Nanobody substitutions against an Enterococcus recombinase family protein

The target was a recombinase family protein from Enterococcus, possibly a single domain of it: MKYGYVRVSTRSQFEKETYLKQIEILKAEGVLEDNIFIENVSGKNTKDRPVFNNLIEILKENDTLIVTKLDRLARNTADALKIAELLTSKNITLNILNMGILDNKPSGKLMFTMFSAFAEFERNLIAERMLEGREYKRQNDLD

The starting nanobody, numbered sequentially along its chain: QVQLQESGGGLVQPGGSLRLSCAASGTYSDFFNAGWYRQAPGKERELVASILVYDKTKYAESVEGRFTISRDNVKNTLYLQMNSLKPEDTAMYYCRDRNFGSWGQGTQVTVSS

Co-folded model of the target and the binder:
């Protein structure tokens, strides 16, 4: 069974257009409307992602979870990798349409390797920015 | 957990109107992705109307122009206004919060003279 997950904010017209495109893309991939799960980040009690958590509980072996982009699934590559590892442990396929399919096949294992490398790169960039920020403040404080 | 309760069903003559209500309780329900379904005797449950974010609505061809889905986010209630009712509309009507897979108990609508 194919499932879709979408995140949206009702506070932005840009997010409205992005949302509508996500729905169209998911339907074109064969996701039934009843199987599209929509998280409203502007709603009450949504910081813990209750819609996503319920979807994870529903997914069964041989199901496919489809998202249009990585940032619709997770804030960063490391979090996305954790989700992908959870899903593959249950024999559930994760299809990130702009990046690729993560599953237990050889091509899916390649995607896991690539995601691990991206996650490490992101961590290193964040650490670099933090060191640059501390250096800038330290120099300003010595003045 | 989301708990749903339908109301507003009943017996009505052809051409009449009914307004169905669905109240949600629980931590997370807001009817952000919701619909009304119906099941006539001997038939499969079918979608009647859906409402999504930004109030985007969709209707079954058999009810378009006669039924209107809406929601009240303050009361946390989903509605179905049914006008120009026909005997073919006789069914048990269910609301659903699609994000949580929850169904209500249903409310019977019977259209007969």
């Amino acid at each position: 069974m194919k499932y879709g997950y979408v995140r949206v904010s009702t506070r932005s017209q840009f997010e409205k257009e992005t949302y509508l495109k996500q729905i169209e893309i998911l339907k074109a991939e064969g996701v039934l409307e009843d199987n599209i799960f929509i998280e409203n980040v502007s709603g009450k009690n949504t910081k813990d992602r209750p819609v996503f958590n319920n979807l994870i509980e529903i997914l069964k072996e041989n199901d496919t979870l489809i998202v249009t982009k990585l940032d619709r699934l997770a804030r960063n590559t490391a979090d996305a990798l954790k989700i992908a590892e959870l899903l593959t442990s249950k024999n559930i396929t994760l299809n990130i349409l702009n990046m690729g399919i993560l599953d237990n096949k050889p091509s899916g294992k390649l995607m896991f390797t690539m995601f691990s490398a991206f996650a490490e790169f992101e961590r290193n960039l964040i650490a670099e920015r933090m060191l640059e920020g501390r250096e800038y403040k330290r120099q300003n404080d010595l003045d | 957990q989301v708990q749903l309760q339908e109301s507003g069903g009943g017996l009505v003559q052809p051409g009449g109107s009914l307004r169905l209500s669905c109240a949600a309780s629980g931590t997370y329900s807001d009817f952000f992705n919701a619909g009304w379904y119906r099941q006539a005797p001997g038939k499969e449950r079918e979608l009647v109307a859906s409402i999504l974010v930004y109030d985007k609505t969709k209707y079954a061809e058999s009810v378009e122009g006669r039924f209107t889905i809406s929601r009240d986010n303050v009361k946390n209630t989903l509605y179905l206004q049914m006008n120009s009712l026909k005997p073919e509309d006789t069914a048990m009507y269910y609301c659903r919060d699609r994000n949580f897979g929850s169904w209500g108990q249903g409310t019977q609508v019977t259209v007969s003279s």

All structures and binding effects here are model predictions, and experiments might show something different.

The first mutant changed the binder's serine 50 to asparagine, in CDR2, and left the modelled interaction about as strong as before. Both side chains only grazed Glu33 in a target loop, so the longer amide found no new partner. The binder's Arg98 added a hydrogen bond to the Glu33 backbone, but the starting design remained the running best.

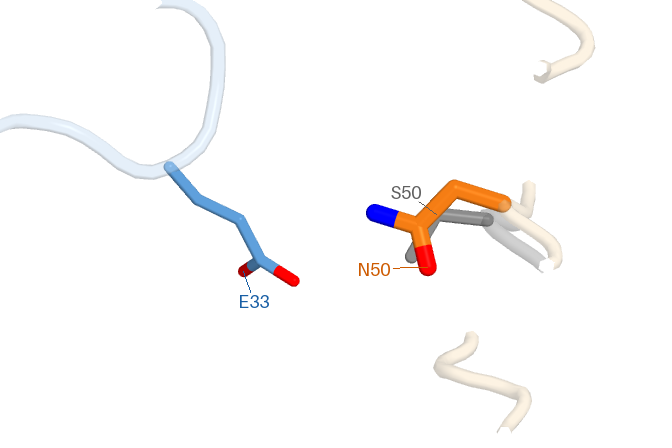
Serine 50 to asparagine near target Glu33, with the old side chain gray, the new one orange and target residues blue, as in all the close-ups. These views use one predicted model apiece and draw its polar contacts as dashes; a bond that most other predictions lack is treated as absent in the text.

Combining phenylalanine 32 to isoleucine, tyrosine 54 to phenylalanine and arginine 98 to isoleucine gave a predicted loss. Phe32 in CDR1 had rested against the target's Val8, Thr10, Ile38 and Asn40. Tyr54 in CDR2 had lain among Val8, Thr10, Lys16 and Tyr19, hydrogen bonding to the target backbone, while Arg98 in CDR3 had formed salt bridges with Glu33 and Asp34. The mutant could not be placed reliably, and no single substitution could be blamed.

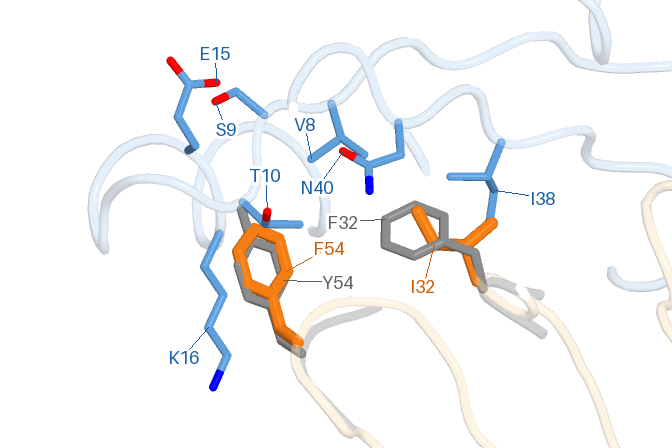
Tyrosine 54 to phenylalanine and phenylalanine 32 to isoleucine, with target Val8, Thr10, Lys16 and Ile38.

Phenylalanine 32 to valine, made alone, produced a predicted gain and became the running best. Valine merely brushed the target's Ile38 and Asn40, but CDR2 made new contacts: the Val53 backbone hydrogen bonded to target Tyr19, Tyr54 bonded to the backbone of target Thr10, and Lys56 met target Leu20. Removing the bulky ring may have let the neighboring loop settle more favorably.

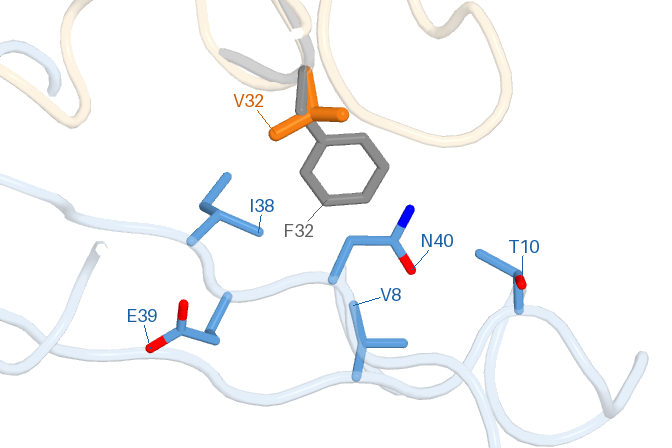
Phenylalanine 32 to valine beside target Val8, Thr10, Ile38 and Asn40.

The modelled interface deteriorated with asparagine 33 to aspartate and serine 50 to glutamate. The binder's Asn33, in CDR1, had hydrogen bonded to the backbone of Ile36 in a target strand and leaned against Ile38. Aspartate, which lacks the amide's hydrogen bond donor, kept only a faint touch on Ile38, and Glu50 made no lasting contact. The recently gained CDR2 contacts disappeared, although others formed elsewhere. Added negative charge near the target's acidic Glu33 and Asp34 may also have hurt.

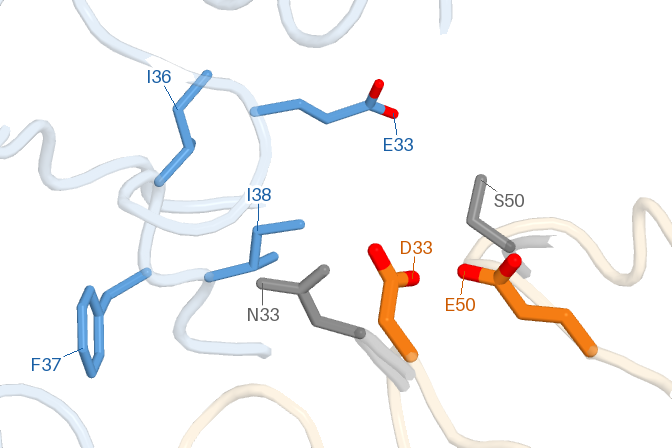
Asparagine 33 to aspartate and serine 50 to glutamate, with target Glu33, Ile36 and Ile38.

A mutant carrying leucine 52 to threonine, tyrosine 54 to phenylalanine and lysine 58 to asparagine, all in CDR2, showed a large predicted loss. Leu52 had contacted the target's Tyr19, and Tyr54 had bonded to the backbone of Ser9 and Thr10. Lys58 had paired with target Glu33 while sitting near the like charge of Lys27. No dependable binding arrangement emerged, so the cause stayed unresolved.

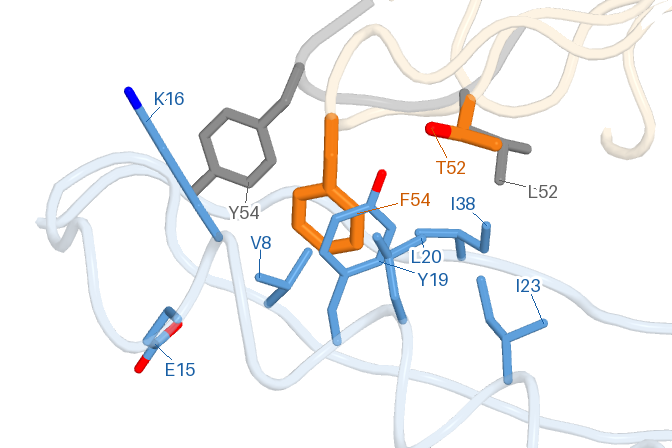
Tyrosine 54 to phenylalanine and leucine 52 to threonine, laid onto the earlier design's pose near target Val8, Lys16, Tyr19 and Ile38.

Arginine 98 to threonine made the modelled interaction much weaker. Arginine's long, positively charged side chain had bridged to the target's Glu33 and Asp34, and with short, neutral threonine the nanobody had no well-defined position. Since nothing else was substituted, this pointed to Arg98 as an anchor on the acidic loop.

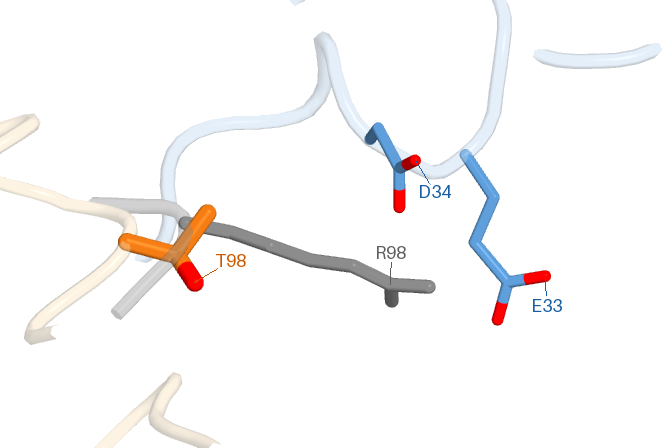
Arginine 98 to threonine beside target Glu33 and Asp34.

Within CDR3, arginine 96 to histidine, arginine 98 to glutamine and glycine 101 to glutamine together brought a predicted loss. Arg96 had formed a salt bridge with target Asp34, whereas histidine held no persistent contact. Gln98 still touched Asp34 and bonded to its backbone, and Gln101 newly reached the target's Phe37 and Ile58. These neutral contacts apparently could not make up for the missing salt bridges and the CDR2 contacts lost with them.

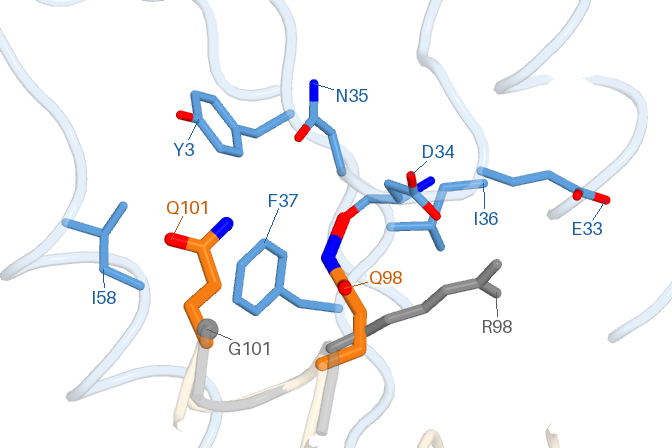
Arginine 98 to glutamine and glycine 101 to glutamine, with target Glu33, Asp34, Phe37 and Ile58.

With valine 53 to methionine and asparagine 99 to isoleucine, the modelled interface deteriorated sharply. Val53 had sat against the target's Tyr19 and Asn40. Asn99, in CDR3, had hydrogen bonded to the backbone of target Ile38, touched Val51 and bonded to Asn54 through its own backbone. The mutant's placement was uncertain. Methionine might have crowded its site, and isoleucine cannot make a side-chain hydrogen bond, but the effects were not separable.

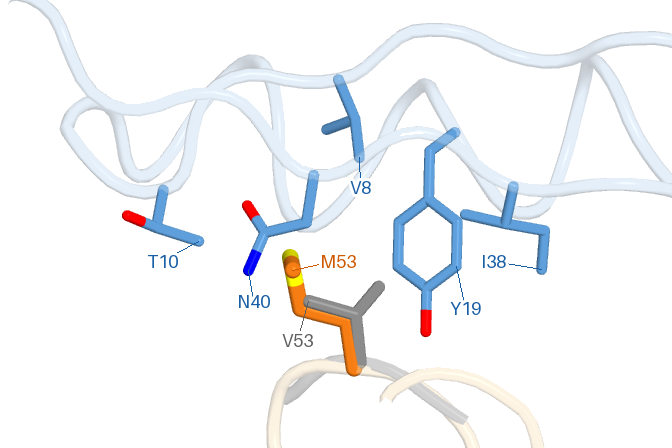
Valine 53 to methionine, laid onto the earlier design's pose among target Val8, Thr10, Tyr19, Ile38 and Asn40.

Serine 50 to arginine with leucine 52 to valine made essentially no predicted difference. Arg50 formed a salt bridge with target Glu33, and Val52 contacted Ile38 where leucine had contacted Tyr19. Meanwhile the hydrogen bonds from binder Val53 to Tyr19 and from Tyr54 to Thr10 were lost. Gains and losses seemed to cancel despite the extra charge pair, and the running best was unchanged.

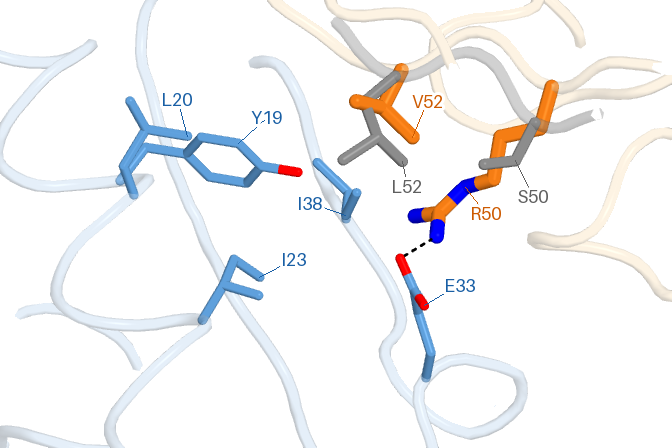
Leucine 52 to valine and serine 50 to arginine, with target Tyr19, Glu33 and Ile38.

A large predicted loss followed tyrosine 54 to asparagine and arginine 98 to lysine. The binding geometry could no longer be predicted with confidence. Asparagine removed the ring that had lain against the target's Thr10, Lys16 and Tyr19. Lysine kept the positive charge but lacked arginine's broad guanidinium group, which suits neighboring carboxylates such as Glu33 and Asp34. Either change could have been responsible.

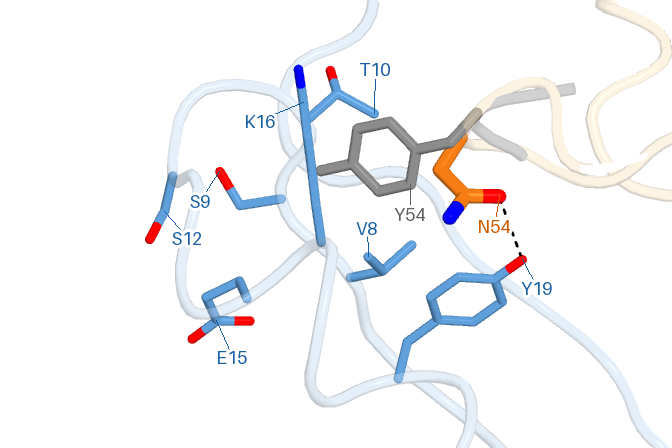
Tyrosine 54 to asparagine among target Val8, Ser9, Thr10, Lys16 and Tyr19.

The modelled interaction got stronger with serine 29 to alanine, tyrosine 54 to phenylalanine and lysine 58 to asparagine, and this mutant became the running best. Position 29, in CDR1, had no regular contact before or after. Phe54 gave up the hydroxyl's hydrogen bonds but nestled against the target's Val8, Thr10, Lys16 and Tyr19, suggesting that the ring mattered more. Asn58 lost the salt bridge with target Glu33 but also removed the like-charge encounter with Lys27. The credit belonged to the set, since the same changes at 54 and 58 had fared badly alongside threonine 52.

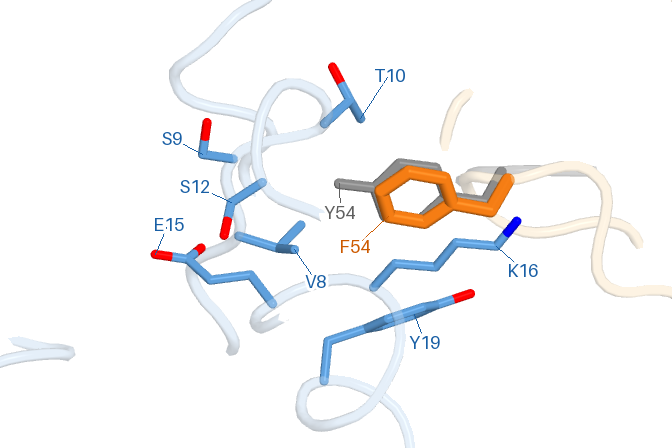
Tyrosine 54 to phenylalanine with target Val8, Thr10, Lys16 and Tyr19.

Phenylalanine 31 to leucine and alanine 34 to methionine, both in CDR1, yielded a predicted gain and were carried forward. Neither position engaged the target consistently, before or after, so direct contacts did not explain the result. Elsewhere, the backbone of binder Thr27 bonded to target Asn45, and Val32 and Val53 closed onto Ile38, while Val53 lost its bond to Tyr19. A subtle reshaping of the loops was one possibility.

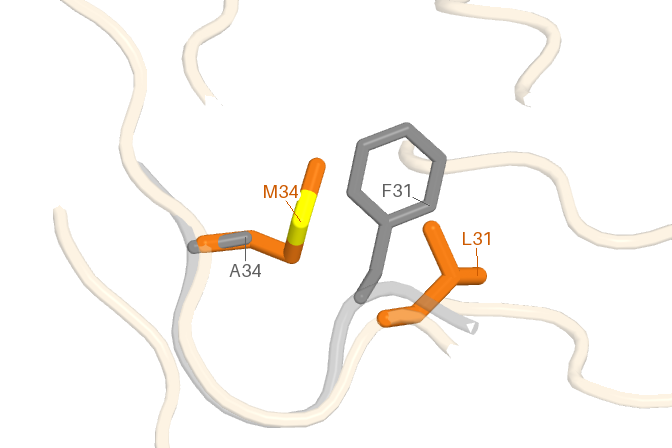
Phenylalanine 31 to leucine and alanine 34 to methionine, with no target residue close enough to be drawn.

Next, leucine 52 to threonine improved the modelled interface and joined the running best. Leucine had made nonpolar contacts with the target's Tyr19 and Ile38. Threonine kept the Ile38 contact and hydrogen bonded to Tyr19, its methyl and hydroxyl plausibly suiting this mixed surface. The design now held every substitution of the CDR2 triple mutant that had shown a large predicted loss. Only positions 29, 31 and 34 differed, so the effect evidently depended on the CDR1 background.

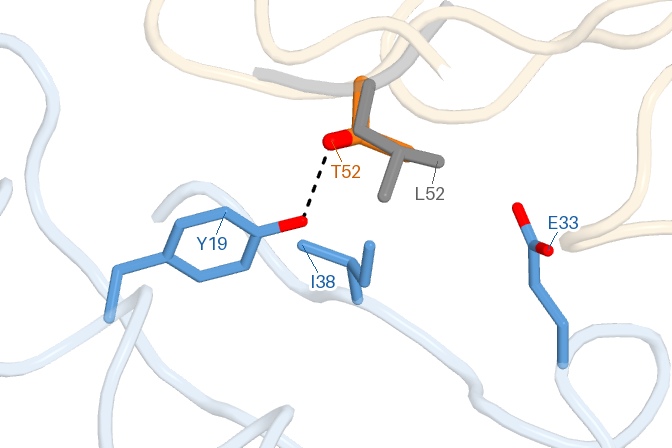
Leucine 52 to threonine near target Tyr19, Glu33 and Ile38.

When asparagine 33 to serine was tried, the modelled interaction got weaker. Like aspartate earlier, serine lost the hydrogen bond to the backbone of target Ile36 and only skimmed Ile38. A new bond from binder Arg98 to the Glu33 backbone did not compensate. The site appeared to need both the reach and the donor group of asparagine.

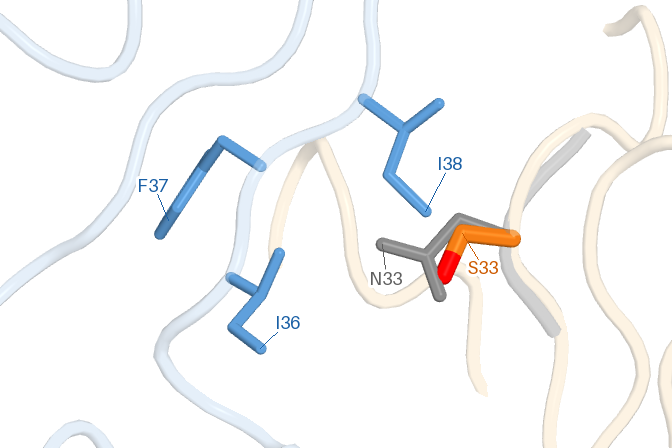
Asparagine 33 to serine beside target Ile36, Phe37 and Ile38.

Asparagine 58 to serine left the modelled interface about level and was not kept. In the running best, Asn58 had come to hydrogen bond with target Glu33, whereas the shorter serine made only marginal contact. That bond presumably contributed little.

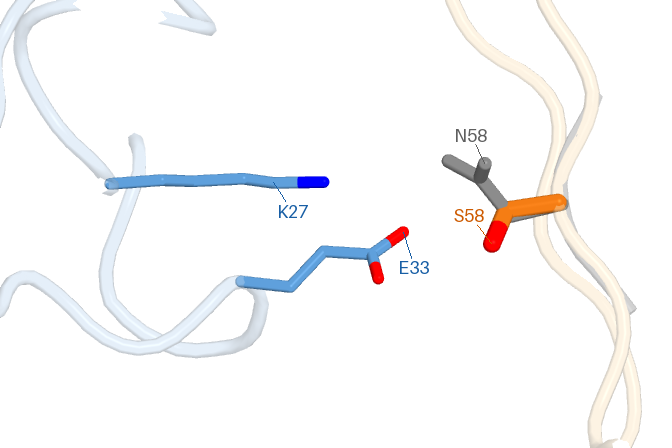
Asparagine 58 to serine near target Lys27 and Glu33.

For asparagine 99 to valine, the result was a large predicted loss. Asparagine had linked the backbone of target Ile38 with the helix bearing Val51 and Asn54, and the mutant had no trustworthy placement. This isolated substitution agreed with the earlier isoleucine mutant, suggesting that a branched, nonpolar side chain could not stand in for the amide.

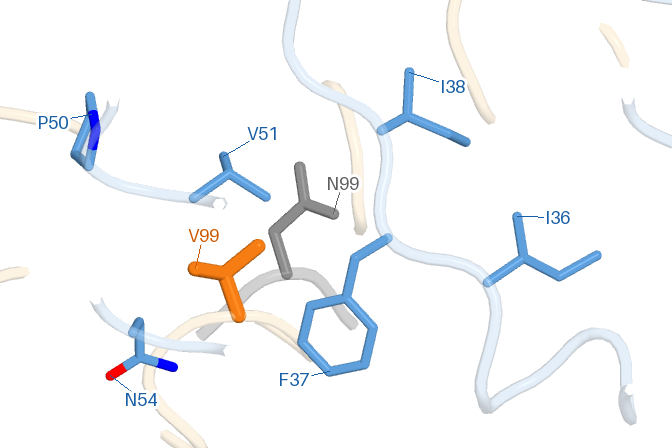
Asparagine 99 to valine with target Ile38, Val51 and Asn54.

Threonine 27 to serine together with arginine 98 to glutamate weakened the modelled interaction greatly. No convincing complex was predicted. Thr27, in CDR1, had bonded to target Asn45 through its backbone, which serine could in principle also do. Glutamate replaced the salt-bridging arginine with a charge that would repel the target's Glu33 and Asp34, making it the likelier cause.

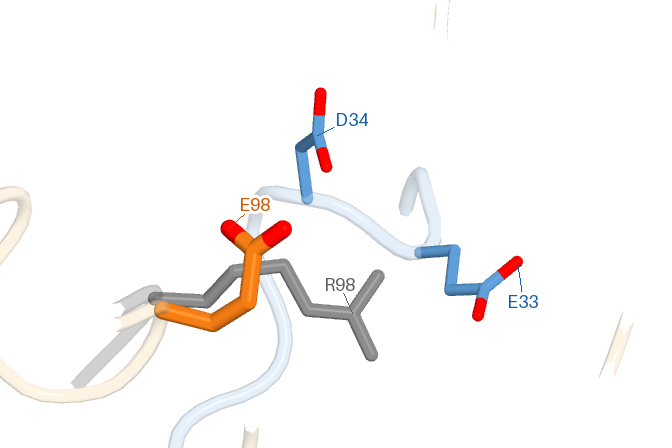
Arginine 98 to glutamate, laid onto the earlier design's pose beside target Glu33 and Asp34.

The best design overall carried Ala29, Leu31, Val32, Met34, Thr52, Phe54 and Asn58. It showed a large predicted gain over the start and had a confidently modelled interface.

Its sequence was: QVQLQESGGGLVQPGGSLRLSCAASGTYADLVNMGWYRQAPGKERELVASITVFDKTNYAESVEGRFTISRDNVKNTLYLQMNSLKPEDTAMYYCRDRNFGSWGQGTQVTVSS

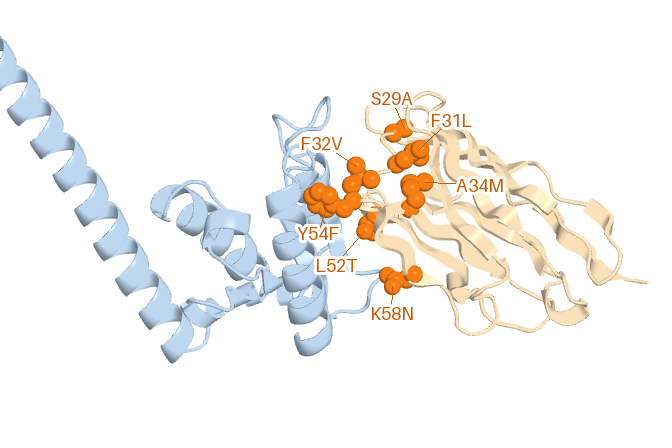
The whole final complex, with the target pale blue, the binder pale orange and side chains that differ from the start as orange spheres.

The predictions favored a binder that met the target's acidic Glu33 and Asp34 with Arg98, supported by Arg96 and Tyr37 at Asp34. They also favored asparagines at binder positions 33 and 99, bonding to the strand backbone at target Ile36 and Ile38. Around the target's Val8, Thr10, Lys16, Tyr19 and Ile38, the best modelled fit came from an aromatic ring at 54, compact valines at 32 and 53, and, given the altered CDR1, threonine at 52. The binder's Tyr28 and Phe100, never varied, covered the region around target Pro50. Positions 50 and 58 were more tolerant, with small polar residues sufficing. The predictions argued against replacing Arg98, shortening or removing the amides at 33 and 99, and probably against adding negative charge near the target's acidic loop.